# Designing an antibody Fv against a cupin domain-containing protein

The target is a cupin domain-containing protein from Bacillota: MENVKYVGKIDELPLIDCSEFIKGAEKRIIFGPGRFWDTHVMRCFKLAPGSVAPENQHPWEHQALCVGGKGKFVIGDTEYDIAGGSYMFVPGNIPHTFWNTSETEQLVIICIVPKEGDVNPLTASPEQKKFSFC

The starting Fv, with heavy (HC) and light (LC) chains each numbered sequentially: VH: QVQLQESGPGLVKPSQTLSLTCSFSGFPFNTNQIAIGWIRQPSGKGLEWLAHILGDGKIMYNPSLKSRLTISKDTSKNQVSLKITSVTAADTAVYFCARVTTESVGFDSWGQGTLVTVSS VL: DIQMTQSTSSLSASVGDRVTITCRASQSVYGWFNWYQQKPGKAVKLLIYWAKSLHSGVPSRFSGSGSGTDYTLTISSLQQEDFATYFCQQTFSFPWTFGQGTKLEIK

Here is the predicted structure of the unmutated complex.
């Protein structure tokens, strides 16, 4: 019998080490298919000082929340300052990137995408794996 | 407790179909977050990944063997099966089933293996 | 296909030794990389996943390192129960592939 846990801590969730793709990045899946949300994936990203997410563009949207730290977020041609309490919406098919501007603190972002916006590592192609971290 | 156990014929004649069954317990098998796969090891040699099937039914096959492999699941029996058609001596190996999840993308629970010998 | 090469097929060592086992991928696997331990008559065990994350229940004397094409498993102080065959594996590209194994023997 599976032990269902409705309340927990993000730091106790399995760590996906993203450092090979984005230096100093960590990813954890909070909710998703098979984990309380069948249509979307909620991810937590932690970016070390100096980390930069590569520019990305895709059909699906992002709904995101900055939990802590400070950084920059570029959506299309516009650059925004972000900090704890900031929210970010990335429309589909719009180029975007973000990076940690702190020299000492992690940038912590929660990001929601439709389920097709997060790759499944058990079936994904090498190309999908290279771009899944953003 | 997560447990997996293979069962198979032991001996199969060349050109016949090899059928294997993996019986498992201790985890749910109904999502795309978990797969059960088959890995084989010829005597004194390395491991070869053959296929895996996700809890939602999606399948990945080793491309070099795809034309001879069929993997399937029976959720009501907690079983995953593998068939290999047109076997030859090269298919003689110990066959393992094992679980892999999206958490680690590593085969984190293995059966003990079952030896299959292809001989006339 | 990505070939995984363990240059050493057999390695002799004594209890207490620091042991390193290496594995080279024919192209970068970007940390999609695991280590396994196999003993006769026992189930295969996952030791390390994501190149350097220690699997639950694995002793802390085991560690993984490396990136790109070159990966290393280290046992900091060899114990009697560590004599086994060790396999590397990549999960970056299908087919998923294993190294041929390194057998660690008691000296």
């Amino acid at each position: 019998m599976e032990n269902v846990k409705y309340v927990g801590k993000i730091d106790e969730l399995p760590l996906i080490d993203c450092s090979e793709f984005i230096k100093g990045a960590e990813k954890r899946i909070i909710f998703g298919p098979g984990r309380f949300w069948d249509t979307h994936v909620m991810r937590c990203f932690k970016l070390a000082p100096g980390s930069v997410a590569p520019e990305n563009q895709h059909p699906w949207e992002h709904q995101a929340l900055c939990v802590g730290g400070k950084g920059k977020f570029v959506i299309g041609d516009t650059e925004y300052d972000i900090a704890g309490g900031s929210y970010m919406f990335v429309p589909g098919n719009i180029p975007h990137t973000f990076w940690n501007t702190s020299e000492t603190e992690q940038l912590v972002i929660i990001c929601i995408v439709p389920k097709e916006g997060d790759v499944n590592p058990l079936t994904a192609s090498p190309e999908q794996k290279k771009f899944s971290f953003c | 407790q997560v447990q997996l156990q293979e069962s198979g014929p032991g001996l199969v004649k060349p050109s016949q179909t090899l059928s294997l069954t993996c019986s498992f317990s201790g985890f749910p098998f109904n999502t795309n977050q978990i797969a059960i796969g088959w890995i084989r090891q010829p005597s004194g040699k390395g491991l070869e990944w053959l296929a895996h099937i996700l809890g939602d039914g999606k399948i990945m096959y080793n491309p070099s063997l795809k034309s001879r492999l069929t993997i399937s699941k029976d959720t009501s029996k907690n079983q995953v099966s593998l068939k290999i058609t047109s076997v030859t001596a090269a298919d003689t190996a110990v066959y393992f089933c094992a679980r892999v999840t999206t958490e680690s993308v590593g085969f984190d629970s293995w059966g003990q293996g079952t030896l299959v010998t292809v001989s006339s | 296909d990505i070939q995984m090469t363990q240059s050493t097929s057999s390695l002799s060592a004594s209890v207490g030794d620091r042991v390193t086992i290496t594995c080279r991928a024919s192209q970068s696997v970007y940390g999609w990389f695991n280590w396994y331990q196999q003993k006769p008559g026992k189930a295969v065990k996952l030791l390390i996943y994501w190149a350097k994350s220690l699997h639950s229940g694995v002793p802390s004397r085991f560690s993984g390192s490396g990136s790109g094409t070159d990966y290393t498993l280290t046992i900091s102080s060899l114990q009697q129960e560590d004599f086994a065959t060790y396999f590397c594996q990549q999960t970056f590209s299908f087919p998923w592939t294993f190294g041929q194994g390194t057998k660690l023997e008691i000296k």

All structures and binding effects here come from computation, and none is an experimental finding.

Candidate 1. The variant with LC F92H and LC S93Q parallels the parent sequence, here the starting Fv, in predicted binding. In CDR-L3, histidine keeps the backbone hydrogen bond to target K129 and the contact with target P126, but gives up phenylalanine's packing against target K129 and K130. Glutamine meets target P126 more fully than serine does, which may compensate. Neither change is kept.

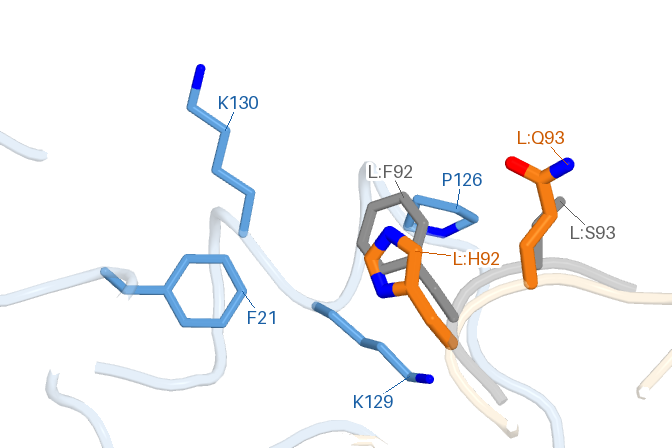
LC F92H and S93Q with target F21, P126, K129 and K130; old side chains are gray, new ones orange and target residues blue. These views use one predicted model apiece and draw its polar contacts as dashes; the text counts only contacts that most of the models share.

Candidate 2. LC F92L and LC S93Y make the Fv bind about as well as the parent sequence in the model. Leucine retains the backbone hydrogen bond and rests against target P126 and K129, but leaves target K130. Tyrosine hydrogen-bonds to that lysine and also touches target P126, so the two neighbors seem able to share the work. The parent sequence stays.

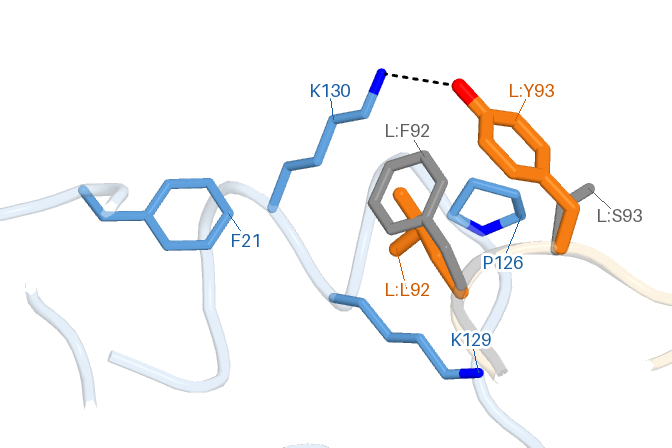
LC F92L and S93Y with target F21, P126, K129 and K130.

Candidate 3. One would expect the variant with HC P28K and HC T101W to bind about as tightly as the parent sequence. HC position 28, in CDR-H1, has no lasting target contact either way. HC position 101, in CDR-H3, only grazes target L122 even as tryptophan, so the extra bulk apparently finds little to cover. Both changes are dropped.

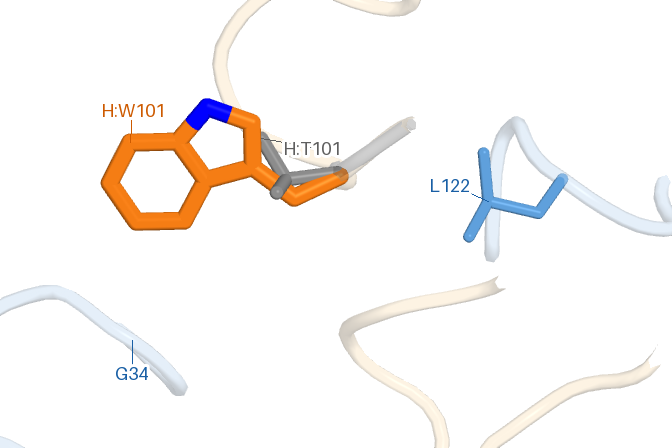
HC T101W with target G34 and L122, the old binder overlaid on the new pose.

Candidate 4. With HC T101L and LC Y30M, the Fv is predicted to hold the target about as firmly as before. Leucine, like threonine, merely brushes target L122. In CDR-L1, methionine keeps tyrosine's contact with target K130 and trades target F21 for E20, plausibly an even exchange. Neither change goes forward.

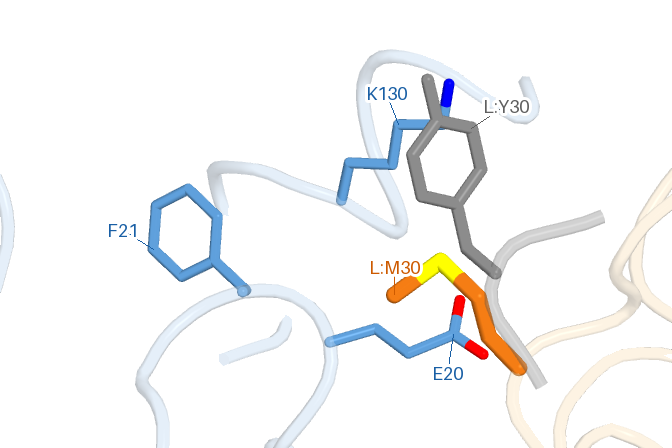
LC Y30M with target E20, F21 and K130.

Candidate 5. Introducing LC Y30H leaves predicted binding essentially intact. Tyrosine lies against target F21 and K130, whereas the smaller histidine ring lies against target E20 and F21. This position appears to accept several ways of covering the same patch. The parent sequence keeps its tyrosine.

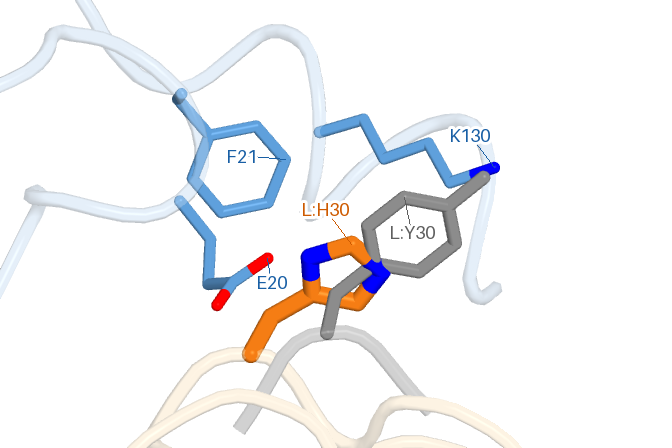
LC Y30H with target E20, F21 and K130.

Candidate 6. The HC T102S variant outperforms the parent sequence in predicted binding. This CDR-H3 residue sits against target P121 and L122 both before and after, so the contacts do not explain the gain. Serine keeps threonine's hydroxyl without its methyl branch, which might ease a tight fit. HC T102S joins the parent sequence.

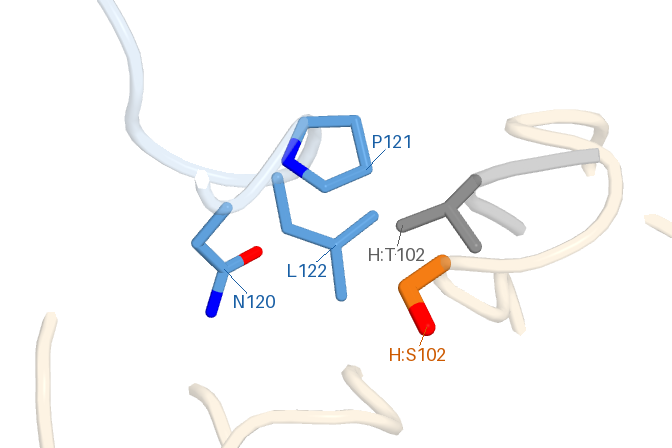
HC T102S with target N120, P121 and L122.

Candidate 7. One would expect the variant with HC Q33L and LC W50M to bind more weakly than the parent sequence. In CDR-H1, leucine preserves glutamine's contacts with target P33 and G34. In CDR-L2, tryptophan's broad ring rests on target I16, while methionine only skims target L15 and I16. That lost hydrophobic packing is a likely cause, although this pair cannot separate the two effects. Both changes are discarded.

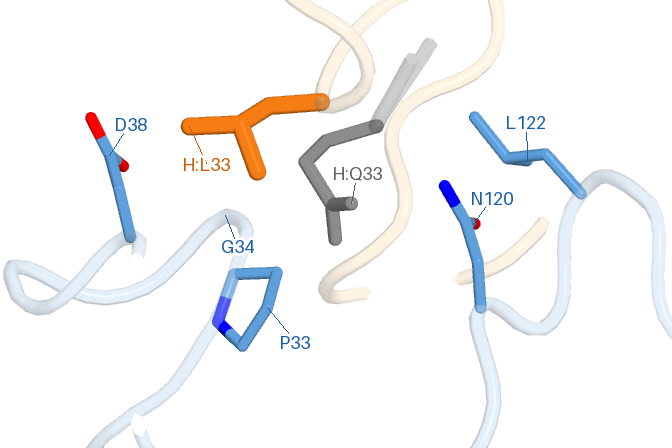
HC Q33L with target P33, G34, D38, N120 and L122.

Candidate 8. With HC V105I and LC S53F, the modelled Fv holds the target less firmly. Isoleucine in CDR-H3 meets target P121 just as valine does. Phenylalanine in CDR-L2 loses even serine's faint contact with target P14 and L15, and a hydrogen bond from LC S28 to target E20 disappears. The larger side chains find no new partners and may disturb the fit, so the parent sequence stands.

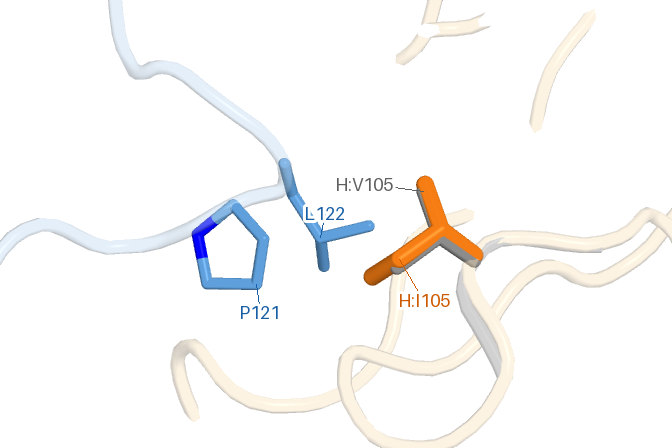
HC V105I with target P121 and L122, the old binder overlaid on the new pose.

Candidate 9. Introducing LC T91E and LC F92I lowers predicted binding. Glutamate keeps the backbone hydrogen bond to target K129 but forms no salt bridge, so its charge may go uncompensated. Isoleucine still touches target P126 and K129, yet loses phenylalanine's backbone bond to target K129 and its packing against target K130. The bond between LC S28 and target E20 also goes. Neither change is kept.

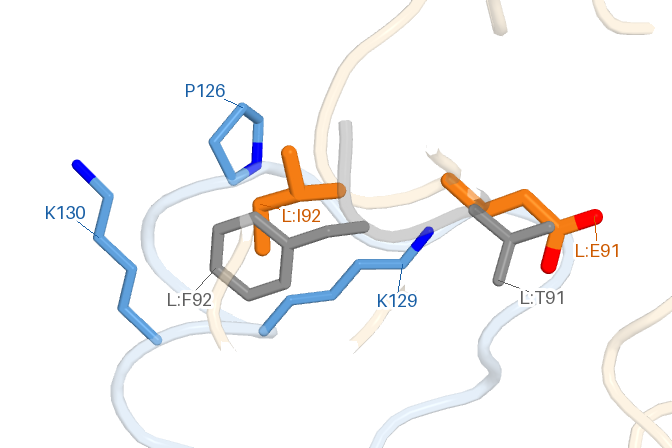
LC T91E and F92I with target P126, K129 and K130.

Candidate 10. Introducing HC L54V and HC E103D is computed to reduce binding. Leucine in CDR-H2 nestles against target L122 and T123, and glutamate in CDR-H3 against target P14; their replacements scarcely reach those partners. Each change preserves the chemistry while removing one carbon, which suggests that reach matters at one or both sites. The parent sequence is unchanged.

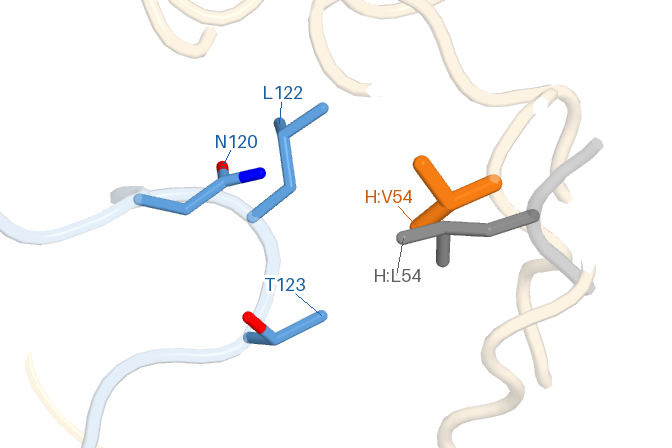
HC L54V with target N120, L122 and T123.

Candidate 11. The variant with LC W32F and LC F94Q surpasses the parent sequence in predicted binding. The smaller ring in CDR-L1 stays on target K129 and exchanges target P121 for F133. In CDR-L3, glutamine only brushes target L122 and T123, where phenylalanine leans on T123. Elsewhere, LC W50 gains contact with target F133 and LC K52 with target D17, while LC S28 loses its bond to target E20. The light chain may be seating better, though neither change can be credited alone. Both enter the parent sequence.

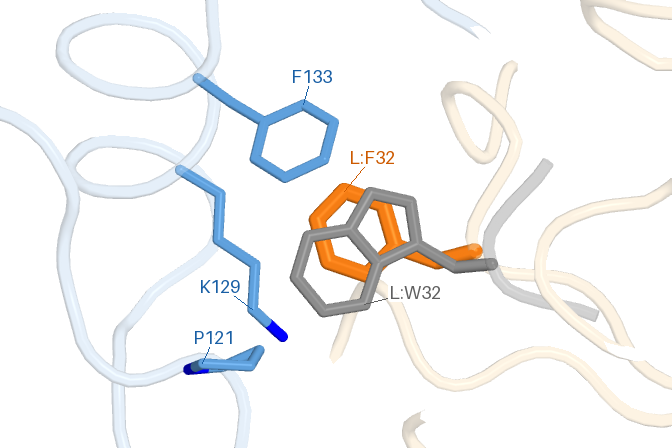
LC W32F with target P121, K129 and F133.

Candidate 12. HC K58S and HC I59S make the Fv bind better in the model. In CDR-H2, serine at position 58 gives up lysine's contact with target T123, and position 59 has no stable target contact either way. HC L54 also loses its packing against target L122. These losses do not explain the improvement; an effect on loop shape or charge is only a guess. Both changes are carried forward.

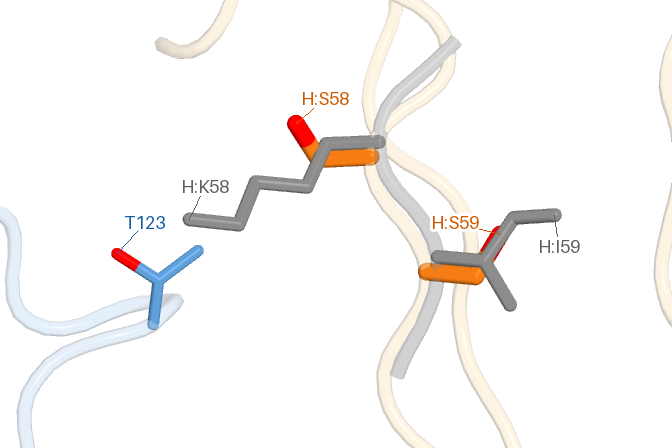
HC K58S and I59S with target T123.

Candidate 13. One would expect the variant with LC F32W and LC Q94F to bind far more weakly than the parent sequence. In that parent, LC F32 touches target F21, K129 and F133, and LC Q94 now hydrogen-bonds to the backbone of target L122. Tryptophan leaves both aromatic partners for target P121, while phenylalanine replaces the hydrogen bond with packing against target T123. LC Y30 also loses its backbone bond to target E20, and LC K52 its packing against target D17. Although some earlier contacts return, this reversal reinforces the result of candidate 11 and is not adopted.

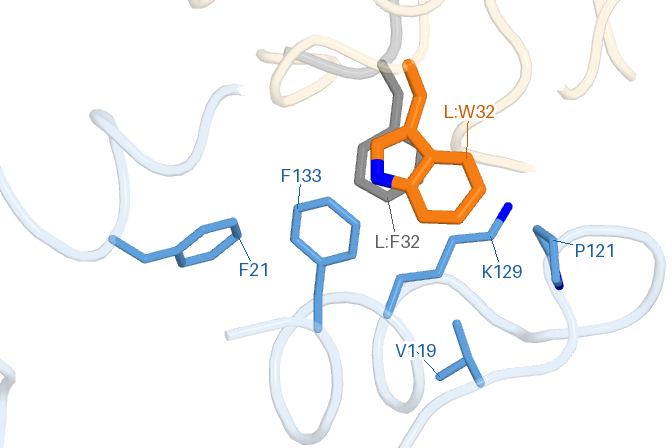
LC F32W with target F21, V119, P121, K129 and F133.

Candidate 14. With LC Y49M and LC K52I, the Fv is predicted to hold the target about as firmly as the parent sequence does. Methionine preserves the framework tyrosine's contact with target P14. Isoleucine in CDR-L2 forfeits the salt bridge to target D17 but still touches that residue and adds target L15, so nonpolar contact may offset the lost charge pair. Neither change is retained.

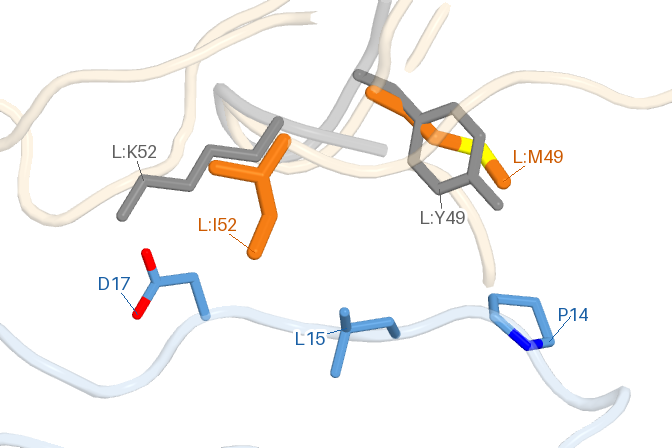
LC Y49M and K52I with target P14, L15 and D17.

Candidate 15. Introducing LC W50M sharply lowers predicted binding. Tryptophan spans target I16 and F133, whereas methionine makes only glancing contact with target L15 and I16. The backbone bond between LC Y30 and target E20 is lost too. Unlike candidate 7, this one isolates the change, and it suggests that a slim, flexible chain cannot replace the flat ring here. The tryptophan stays.

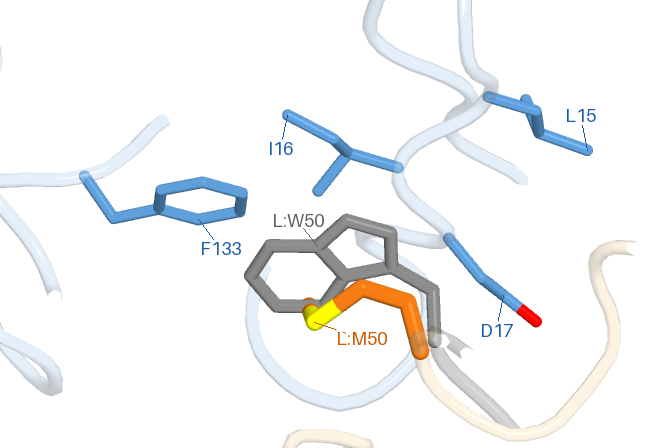
LC W50M with target L15, I16, D17 and F133.

Candidate 16. The variant with LC F32L and LC F92N falls far below the parent sequence in predicted binding. Leucine keeps target K129 and F133 but loses target F21. Asparagine keeps the backbone bond to target K129 but none of the packing against target P126, K129 and K130. LC Y30 also parts from target K130, and LC S67 from target E20. Thinner packing across this patch probably explains the drop, though each change's share is unknown. Both are set aside.

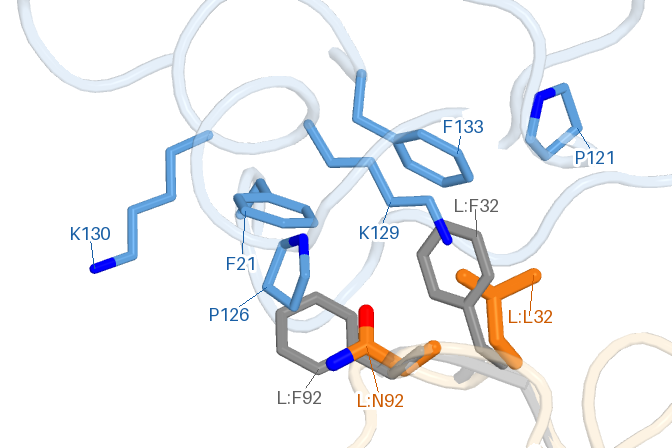
LC F32L and F92N with target F21, P121, P126, K129, K130 and F133.

The best design overall is candidate 12, carrying HC K58S, I59S and T102S with LC W32F and F94Q: VH: QVQLQESGPGLVKPSQTLSLTCSFSGFPFNTNQIAIGWIRQPSGKGLEWLAHILGDGSSMYNPSLKSRLTISKDTSKNQVSLKITSVTAADTAVYFCARVTSESVGFDSWGQGTLVTVSS VL: DIQMTQSTSSLSASVGDRVTITCRASQSVYGFFNWYQQKPGKAVKLLIYWAKSLHSGVPSRFSGSGSGTDYTLTISSLQQEDFATYFCQQTFSQPWTFGQGTKLEIK

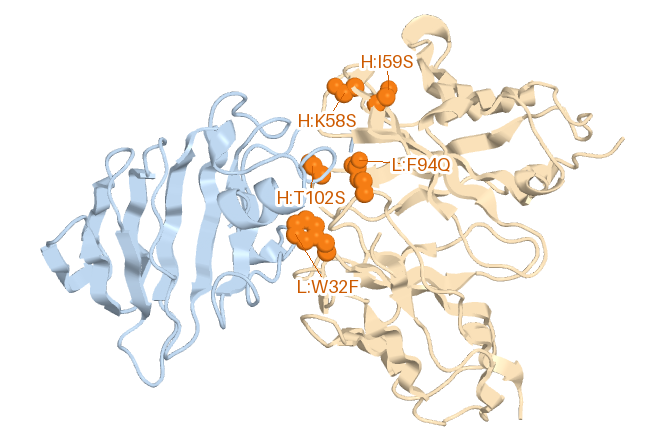
The final complex, with the target pale blue, the binder pale orange and side chains that differ from the start as orange spheres.

This design is predicted to bind far better than the starting Fv, with moderate confidence in its modelled interface. One part of that interface surrounds the target loop from N120 to T123. HC L54, M60, V100, S102 and V105 and LC W96 supply packing, while HC N32, HC H52 and LC Q94 supply hydrogen bonds. Here the predictions favor a small serine at HC 102 and, as a pair, serines at HC 58 and 59.

The light chain covers target P14 to F21, the helical residues P126, K129 and K130, and nearby F133. The predictions favor a broad tryptophan at LC 50, and phenylalanine at LC 32 together with polar glutamine at LC 94. At LC 92 they favor keeping both the backbone bond to target K129 and packing against target P126, as phenylalanine does, and as histidine and leucine do alongside changes at LC 93. LC 30, 49 and 52 and HC 28 and 101 tolerate the replacements tried.

The predictions argue most strongly against methionine at LC 50, restoring LC W32 with F94, and pairing LC L32 with N92. They also disfavor shortening HC 54 and 103 together, enlarging HC 105 and LC 53 together, and combining LC E91 with I92. Overall, they favor aromatic rings sized to their sites and a close fit around target L122, with no general reward for added bulk.